The target is an NAD-dependent epimerase/dehydratase domain-containing protein from Bacteroidota.

Target sequence: MRNVLITGITGFLGSHIAENLIANNINIVGLKRESSDLWRCEEFKDQINWVDISHDGSFLNQLINHSFDTIIHAAWIGVESNDRDNWTEQIKNISFFVELLEVAKILEIKKIVFLGSQAEYGIINSKISENFETNALNAYAATKLACLEILKSFSNTNNINWVWLRLFSVFGEKENSNWLIPSLINSMQSKNEMDFTLGEQKYAYLYVKDYAEIMRKIVLRNVESGVYNISSNEVRTIKSIIEDIKNIVNPKFRLNFGVLTYRPGQSMHMEGEMLKLSNQIGKIEFSNYNIALQNTLSYYLKK

Starting minibinder sequence: SMSRRERFAYILRQMRAEDPDMFEALAADDNLYRGLIMIANRLFAERGDMTPDELLREFFREFEELLEDYEFRL

Structure prediction before any mutation:
Amino acid sequence: MRNVLITGITGFLGSHIAENLIANNINIVGLKRESSDLWRCEEFKDQINWVDISHDGSFLNQLINHSFDTIIHAAWIGVESNDRDNWTEQIKNISFFVELLEVAKILEIKKIVFLGSQAEYGIINSKISENFETNALNAYAATKLACLEILKSFSNTNNINWVWLRLFSVFGEKENSNWLIPSLINSMQSKNEMDFTLGEQKYAYLYVKDYAEIMRKIVLRNVESGVYNISSNEVRTIKSIIEDIKNIVNPKFRLNFGVLTYRPGQSMHMEGEMLKLSNQIGKIEFSNYNIALQNTLSYYLKK
Amino acid sequence: SMSRRERFAYILRQMRAEDPDMFEALAADDNLYRGLIMIANRLFAERGDMTPDELLREFFREFEELLEDYEFRL
Repeated sequence: MRNVLITGITGFLGSHIAENLIANNINIVGLKRESSDLWRCEEFKDQINWVDISHDGSFLNQLINHSFDTIIHAAWIGVESNDRDNWTEQIKNISFFVELLEVAKILEIKKIVFLGSQAEYGIINSKISENFETNALNAYAATKLACLEILKSFSNTNNINWVWLRLFSVFGEKENSNWLIPSLINSMQSKNEMDFTLGEQKYAYLYVKDYAEIMRKIVLRNVESGVYNISSNEVRTIKSIIEDIKNIVNPKFRLNFGVLTYRPGQSMHMEGEMLKLSNQIGKIEFSNYNIALQNTLSYYLKK
Repeated sequence: SMSRRERFAYILRQMRAEDPDMFEALAADDNLYRGLIMIANRLFAERGDMTPDELLREFFREFEELLEDYEFRL
């Protein structure tokens, strides 16, 4: 029986990972801030061994009395409202991660799974493998890559199996209200039209429940230490995704494509190859997109 | 008067000029840029009577709020 620590367990990705692992009889230790809202975890929060981060931001003494053999690091510290230096805030993630590694050394952890990001690659304009050269374009991506180098060095020295996941786009139930799908639904219910870019960029959106299933396989199976892409195997234009949502939520809503400009350096084809990961965990069965989208929209439409 | 496209282009130019680091963070993150689009839609629909200077001040104010909310998404 695996005992797993999840950081970031109250977030979008972390809560779906936790739910899947609990449903498969895996014991969860959940690291959170005292102030964290458990709304994503309401249905399973009583099945989690919760550990609060201390007021000074430390958690070593809180975790070393617990038993787990695997760490899923999904937490990422954001900018506080009274601190506007993004680089200063992002670098705090390194200190957080180093303290997590101290826990891993004390408890002789066997496996660490770290949620990285496709942002580490910079601008992406094709389907890419893990051999694609990284190019950090912001503090977020640079700090992720710094943590990767720390993870490699620490894990090699301490014989820890490390799995670094570069996540591409993910969608599903319980997203932040400011993300694409929830924000579109709100606008489509309250307005008659909206302006967009041309929306011709192709993204491989992965259903969050498929992502959670993939994470369970990574936890339970032998995966060689390394970097792995997680992406859907189907690309769609952002325009087509918006059109699909509109046709379900409000067919009369007017979509004004091409009014707004693309962001500078907009990636026009955001897709990762899954071959490296599937060679480790087996064939990945992705949900049907239309069913996954309808499930997701039903969640938001019921309030 | 400025069209919605012209207003948006003006805002992007001023953001780049006034805070290049913030603009580069925006440029590198789809969720932040989508948030910027949502702010533009709201302001252009509700406050079409704003001068360019008023529009820019409101946009920066709301964008700062968006950035703070975005940083808590983990």

All structures and binding changes here are a computational model's predictions, not measurements.

Problem: What does Y33F do to the starting binder?

Solution: It is predicted to bind more weakly. In binder helix 3, Y33 rests against target Y262 and R263 and hydrogen-bonds to the backbone of T261 and Y262. Phenylalanine lacks the hydroxyl, which may matter in this sequence, but the variant cannot be placed reliably. The starting design remains the incumbent.

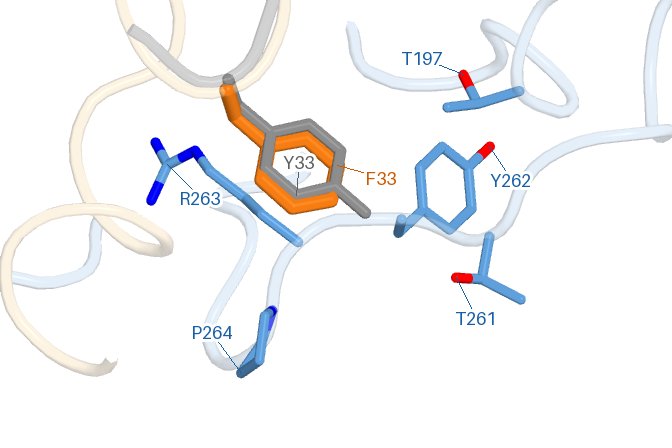
Y33F overlaid on the earlier pose near target T261, Y262 and R263, with the old side chain gray, the new orange and the target blue. Throughout, dashed lines are the polar contacts of just the one model drawn; only those that persist from model to model count as bonds in the text.

Problem: How does A28E+Y33F+N41S fare?

Solution: Reduced affinity is expected. Besides removing the hydroxyl, it adds charge where binder A28 touches target N138 and shortens binder N41, which meets target M194 and hydrogen-bonds to the D195 backbone. With the new pose uncertain, these effects cannot be separated. The incumbent stays.

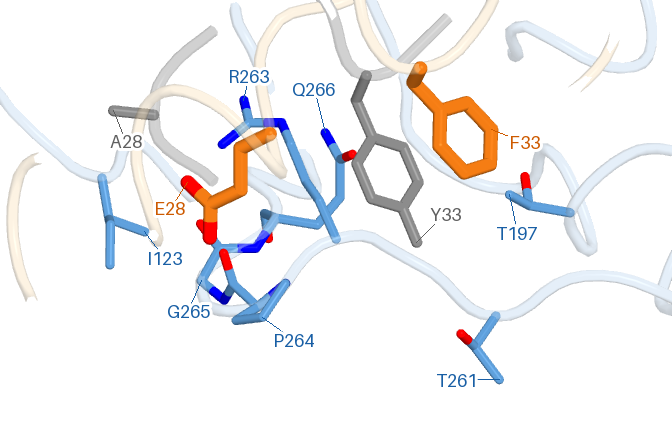
Y33F+A28E overlaid on the earlier pose, near target I123, T261 and R263.

Problem: What follows from R34A+E64R+R73K?

Solution: The variant is predicted to bind more tightly and becomes the incumbent. Trimming binder R34 to alanine keeps contact with target L180 but gives up W179. In helix 4, binder position 64 trades a glancing contact with target R84 for packing against N82. In the tail, where R73 had no stable partner, K73 brushes target residues including W76 and W179. No edit can be credited alone.

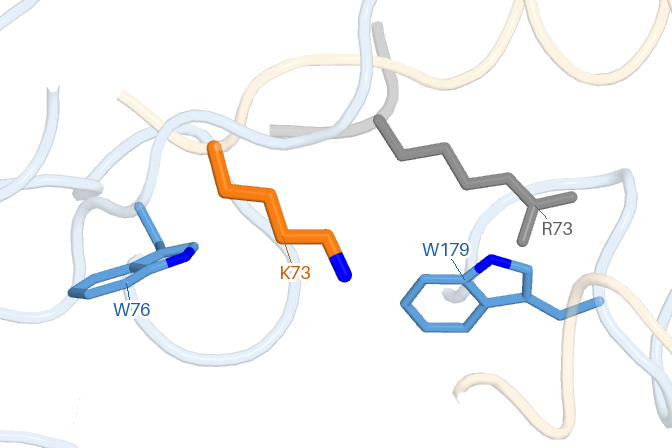
R73K near target W76 and W179, with the old binder overlaid on the new pose.

Problem: What is the effect of A34K?

Solution: It is expected to reduce affinity greatly and is dropped. Binder A34 sits against target L180, and a long, charged lysine plausibly suits that nonpolar contact poorly, though no dependable pose shows this.

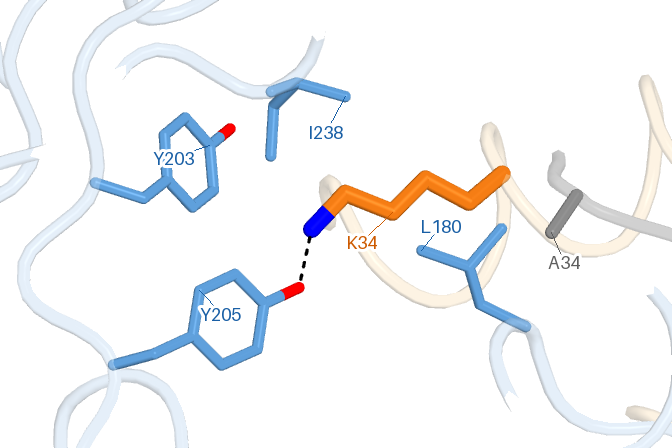
A34K near target L180, Y203 and Y205.

Problem: How does R4F, in helix 1, compare with the incumbent?

Solution: Much weaker binding is predicted, so R4 stays. This binder arginine lies against target V259 and forms a salt bridge with D195. Phenylalanine cannot pair with that charge, a likely cause, although its own placement is unresolved.

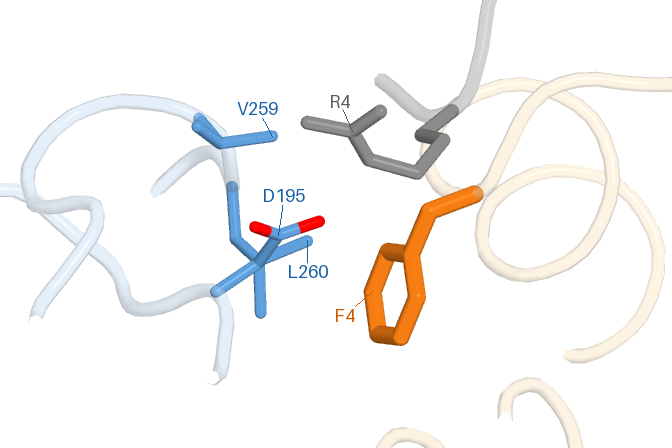
R4F near target D195, V259 and L260.

Problem: What happens with F8W+D29E+D30N?

Solution: The variant is predicted to bind far more weakly and is discarded. Binder D30 hydrogen-bonds to target Y203 and forms a salt bridge with R263, which neutral asparagine cannot keep. The other edits enlarge binder F8, against target L260, and binder D29, which grazes target R263. Without a reliable pose, any could be responsible.

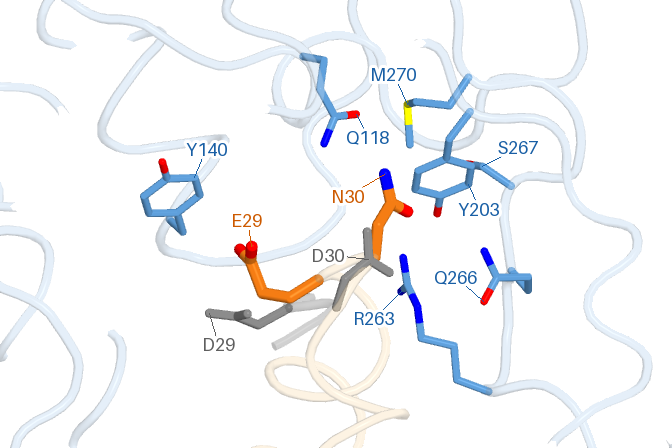
D30N+D29E overlaid on the earlier pose, near target Y203, R263 and Q266.

Problem: What does D30E+N41L+F72I do?

Solution: A large drop in affinity is expected, and the incumbent holds. Glutamate keeps binder D30's charge but may overreach target Y203 and R263. Leucine cannot make binder N41's hydrogen bond to the target D195 backbone, and isoleucine removes the ring that binder F72 lays against target R33 and I77. The new contacts are uncertain.

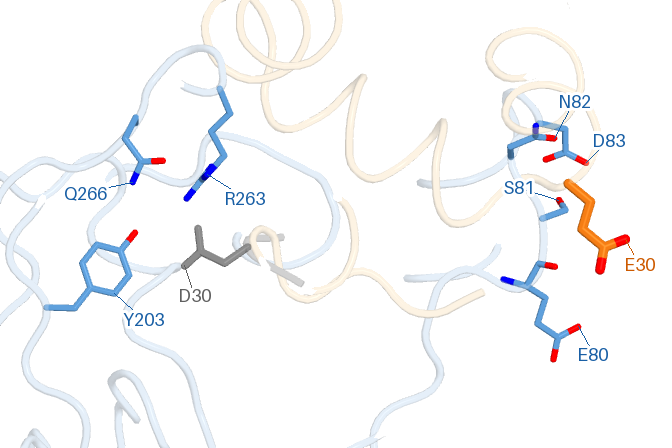
D30E overlaid on the earlier pose, near target Y203, R263 and Q266.

Problem: How does D19R+Y33F+N41S fare?

Solution: It is predicted to bind much more weakly and is not kept. Binder D19, in a loop skimming target N82, reverses charge. Binder Y33 loses the hydroxyl that bonds to the target backbone at T261 to R263, and binder N41 shortens beside target M194 and D195. No trustworthy pose separates their effects.

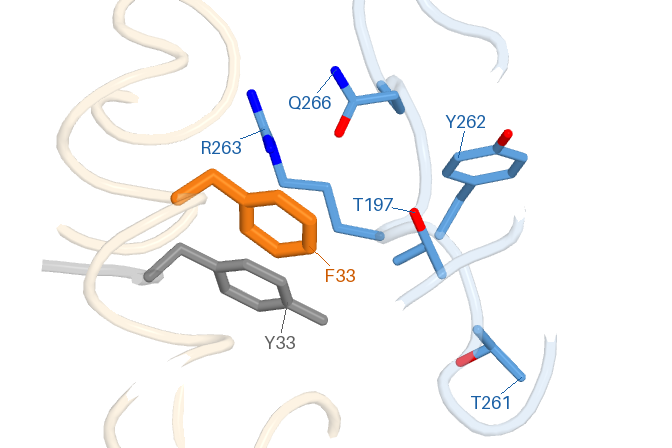
Y33F near target T197, Y262, R263 and Q266.

Problem: What does Y33F alone do to the current incumbent?

Solution: It is expected to enhance affinity greatly and is carried forward. The ring still meets target Y262 and R263, without the hydrogen bonds. Elsewhere, binder R5 gains contact with target T261, and binder N31 and E71 gain hydrogen bonds to the target's L180 backbone and N176, respectively. Binder R4 and M22 lose packing against target D195 and N82.

The same edit lost in the first trial, so its effect apparently depends on R34A+E64R+R73K. The preceding trial's loss now points to D19R, N41S or both.

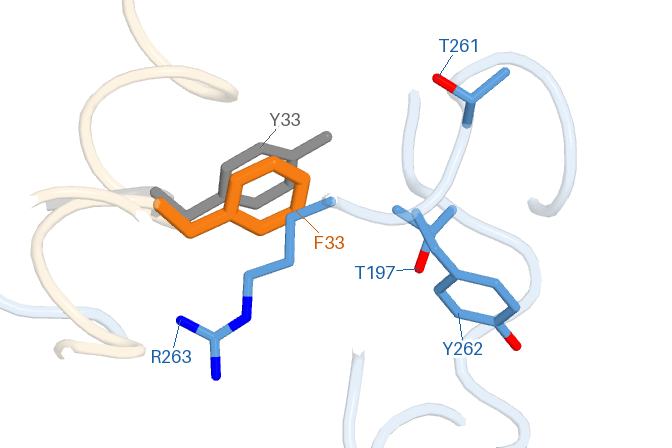
Y33F near target T197, T261, Y262 and R263.

Problem: What follows from A25Y+A27P+R64K?

Solution: Far weaker binding is predicted, leaving the incumbent unchanged. In helix 2, binder A27 hydrogen-bonds through its backbone to target R263, and A25 lightly touches target V79 and N86. Proline may distort this helix and tyrosine may crowd it, while R64K alters a marginal contact with target N82. The pose is too uncertain to tell.

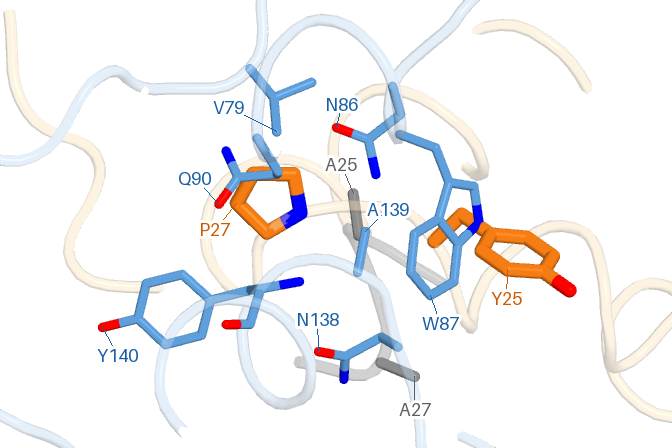
A25Y+A27P overlaid on the earlier pose, near target V79, N86 and N138.

Problem: What is the effect of F33W+A34L+L67A?

Solution: These edits are expected to reduce affinity sharply and are dropped. Binder F33, against target Y262 and R263, and binder A34, against target L180, both grow, while binder L67 loses most of the side chain touching target V79. Crowding and lost packing are plausible, but no clear pose emerges.

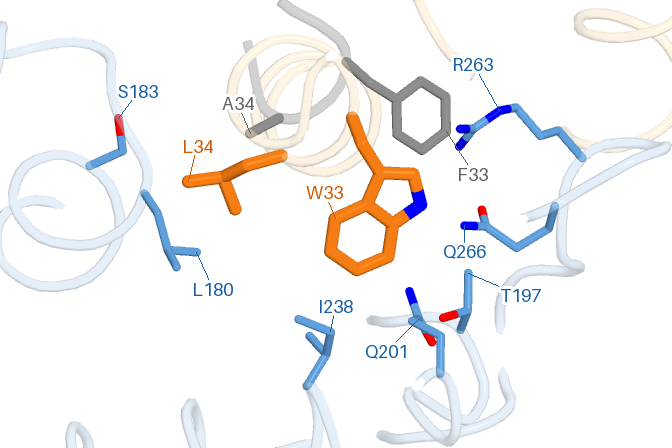
F33W+A34L near target L180, T197 and R263.

Problem: How does L26V+L66F+L74G compare?

Solution: It is predicted to bind more weakly, so the incumbent stays. Binder V26 gains a backbone hydrogen bond to target R263, and binder position 66 still meets target N178. At the binder's tip, glycine loses L74's packing against target L13, and its backbone bond moves from target Y140 to S117. Binder E71 also loses its bond to target N176. A less firmly anchored tail may explain the result.

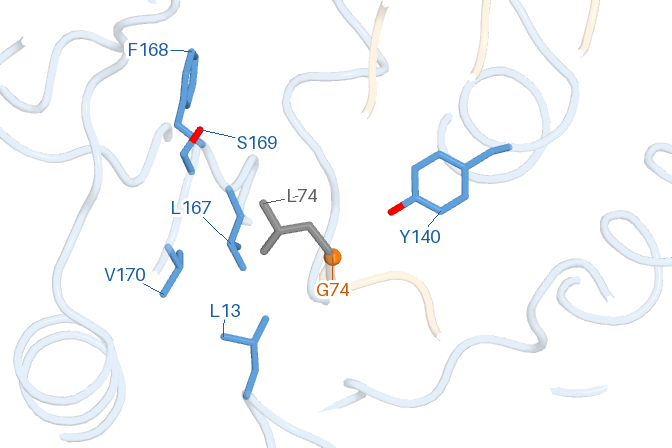
L74G near target L13, Y140 and V170.

Problem: What happens with F8S+A34L+I37T?

Solution: Affinity is expected to fall steeply, and nothing is kept. Binder F8 and I37 both cover target L260, which small polar side chains would probably shield poorly. A34L again adds bulk beside target L180. The variant has no reliable placement, and no edit is isolated.

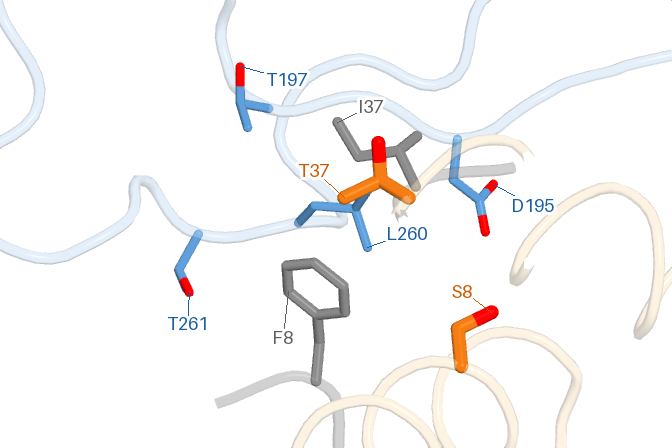
I37T+F8S near target D195, T197 and L260.

Problem: What does A28Q+K73L+L74P do?

Solution: Tighter binding is predicted, and all three edits are kept. Binder position 28 leaves target N138 to hydrogen-bond with Q118 and A119. Binder position 73 gives up a salt bridge to target E175, a bond to the V170 backbone and contact with F12, instead nestling against target L13 and V170 while retaining W179. Binder P74 preserves the contacts with target L13 and Y140 and adds target A74 and L115.

Binder D69 and Y70 also gain contacts with target N176 and W179, while binder F33 leaves target Y262 and binder E71 loses its bond to target N176. A more hydrophobic tail plausibly suits its nonpolar surroundings, but the edits are only tested together.

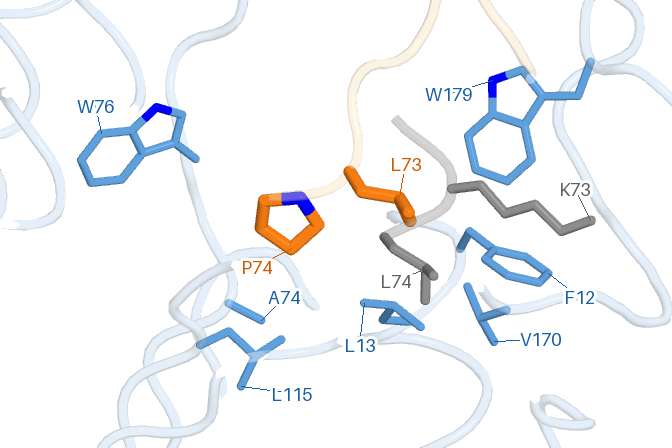
L74P+K73L near target L13, L115, V170 and W179, with the old binder overlaid on the new pose.

Problem: How does Q28E+F33I+Y70F fare?

Solution: It is predicted to bind much more weakly, and the incumbent stands. Unlike binder Q28, glutamate cannot donate a side-chain hydrogen bond to the target A119 backbone. Isoleucine removes binder F33's ring from target T197 and R263, and binder Y70 loses its hydroxyl beside target W179. An unresolved pose leaves the cause open.

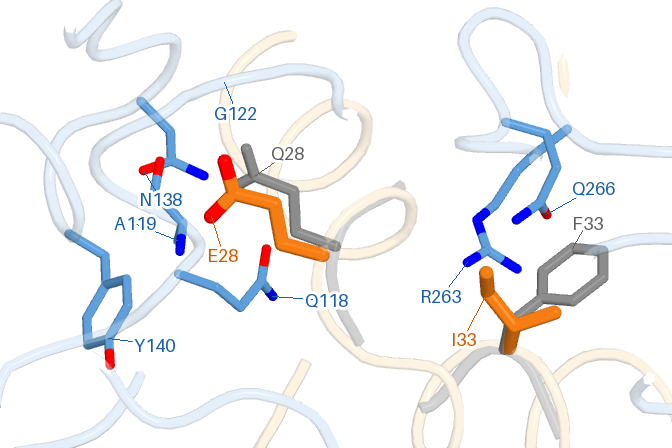
Q28E+F33I overlaid on the earlier pose, near target Q118, A119 and R263.

The best design carries A28Q+Y33F+R34A+E64R+R73L+L74P and is predicted to bind far more tightly than the start.

Final sequence: SMSRRERFAYILRQMRAEDPDMFEALAQDDNLFAGLIMIANRLFAERGDMTPDELLREFFREFRELLEDYEFLP

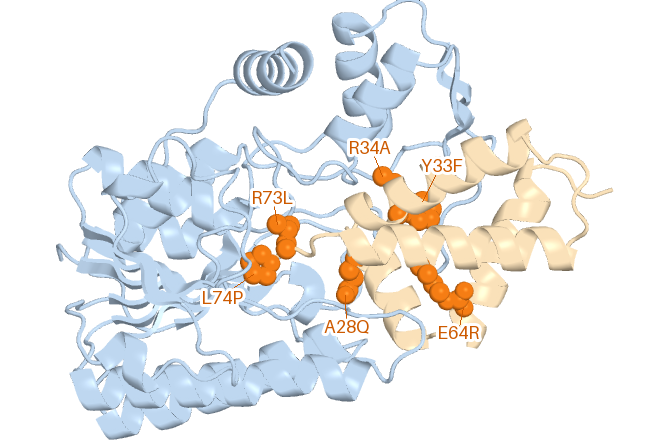
The final complex, with the target pale blue, the binder pale orange and changed side chains as orange spheres.

The predictions favor a binder with arginine at 4 to pair with target D195, a small alanine at 34 against target L180, and phenylalanine at 33 beside target R263, the last once R34A+E64R+R73K is present. Single edits support these choices, and argue against phenylalanine at 4 or lysine at 34.

With less certainty, combined edits favor binder D30 for target Y203 and R263, hydrophobic F8 and I37 over target L260, and the amides Q28 and N41 for the target backbone at A119 and D195. They also favor a nonpolar tail, L73 and P74, against target L13. They suggest avoiding proline at binder position 27, glutamate at 28, tryptophan or isoleucine at 33, leucine at 34 and glycine at 74.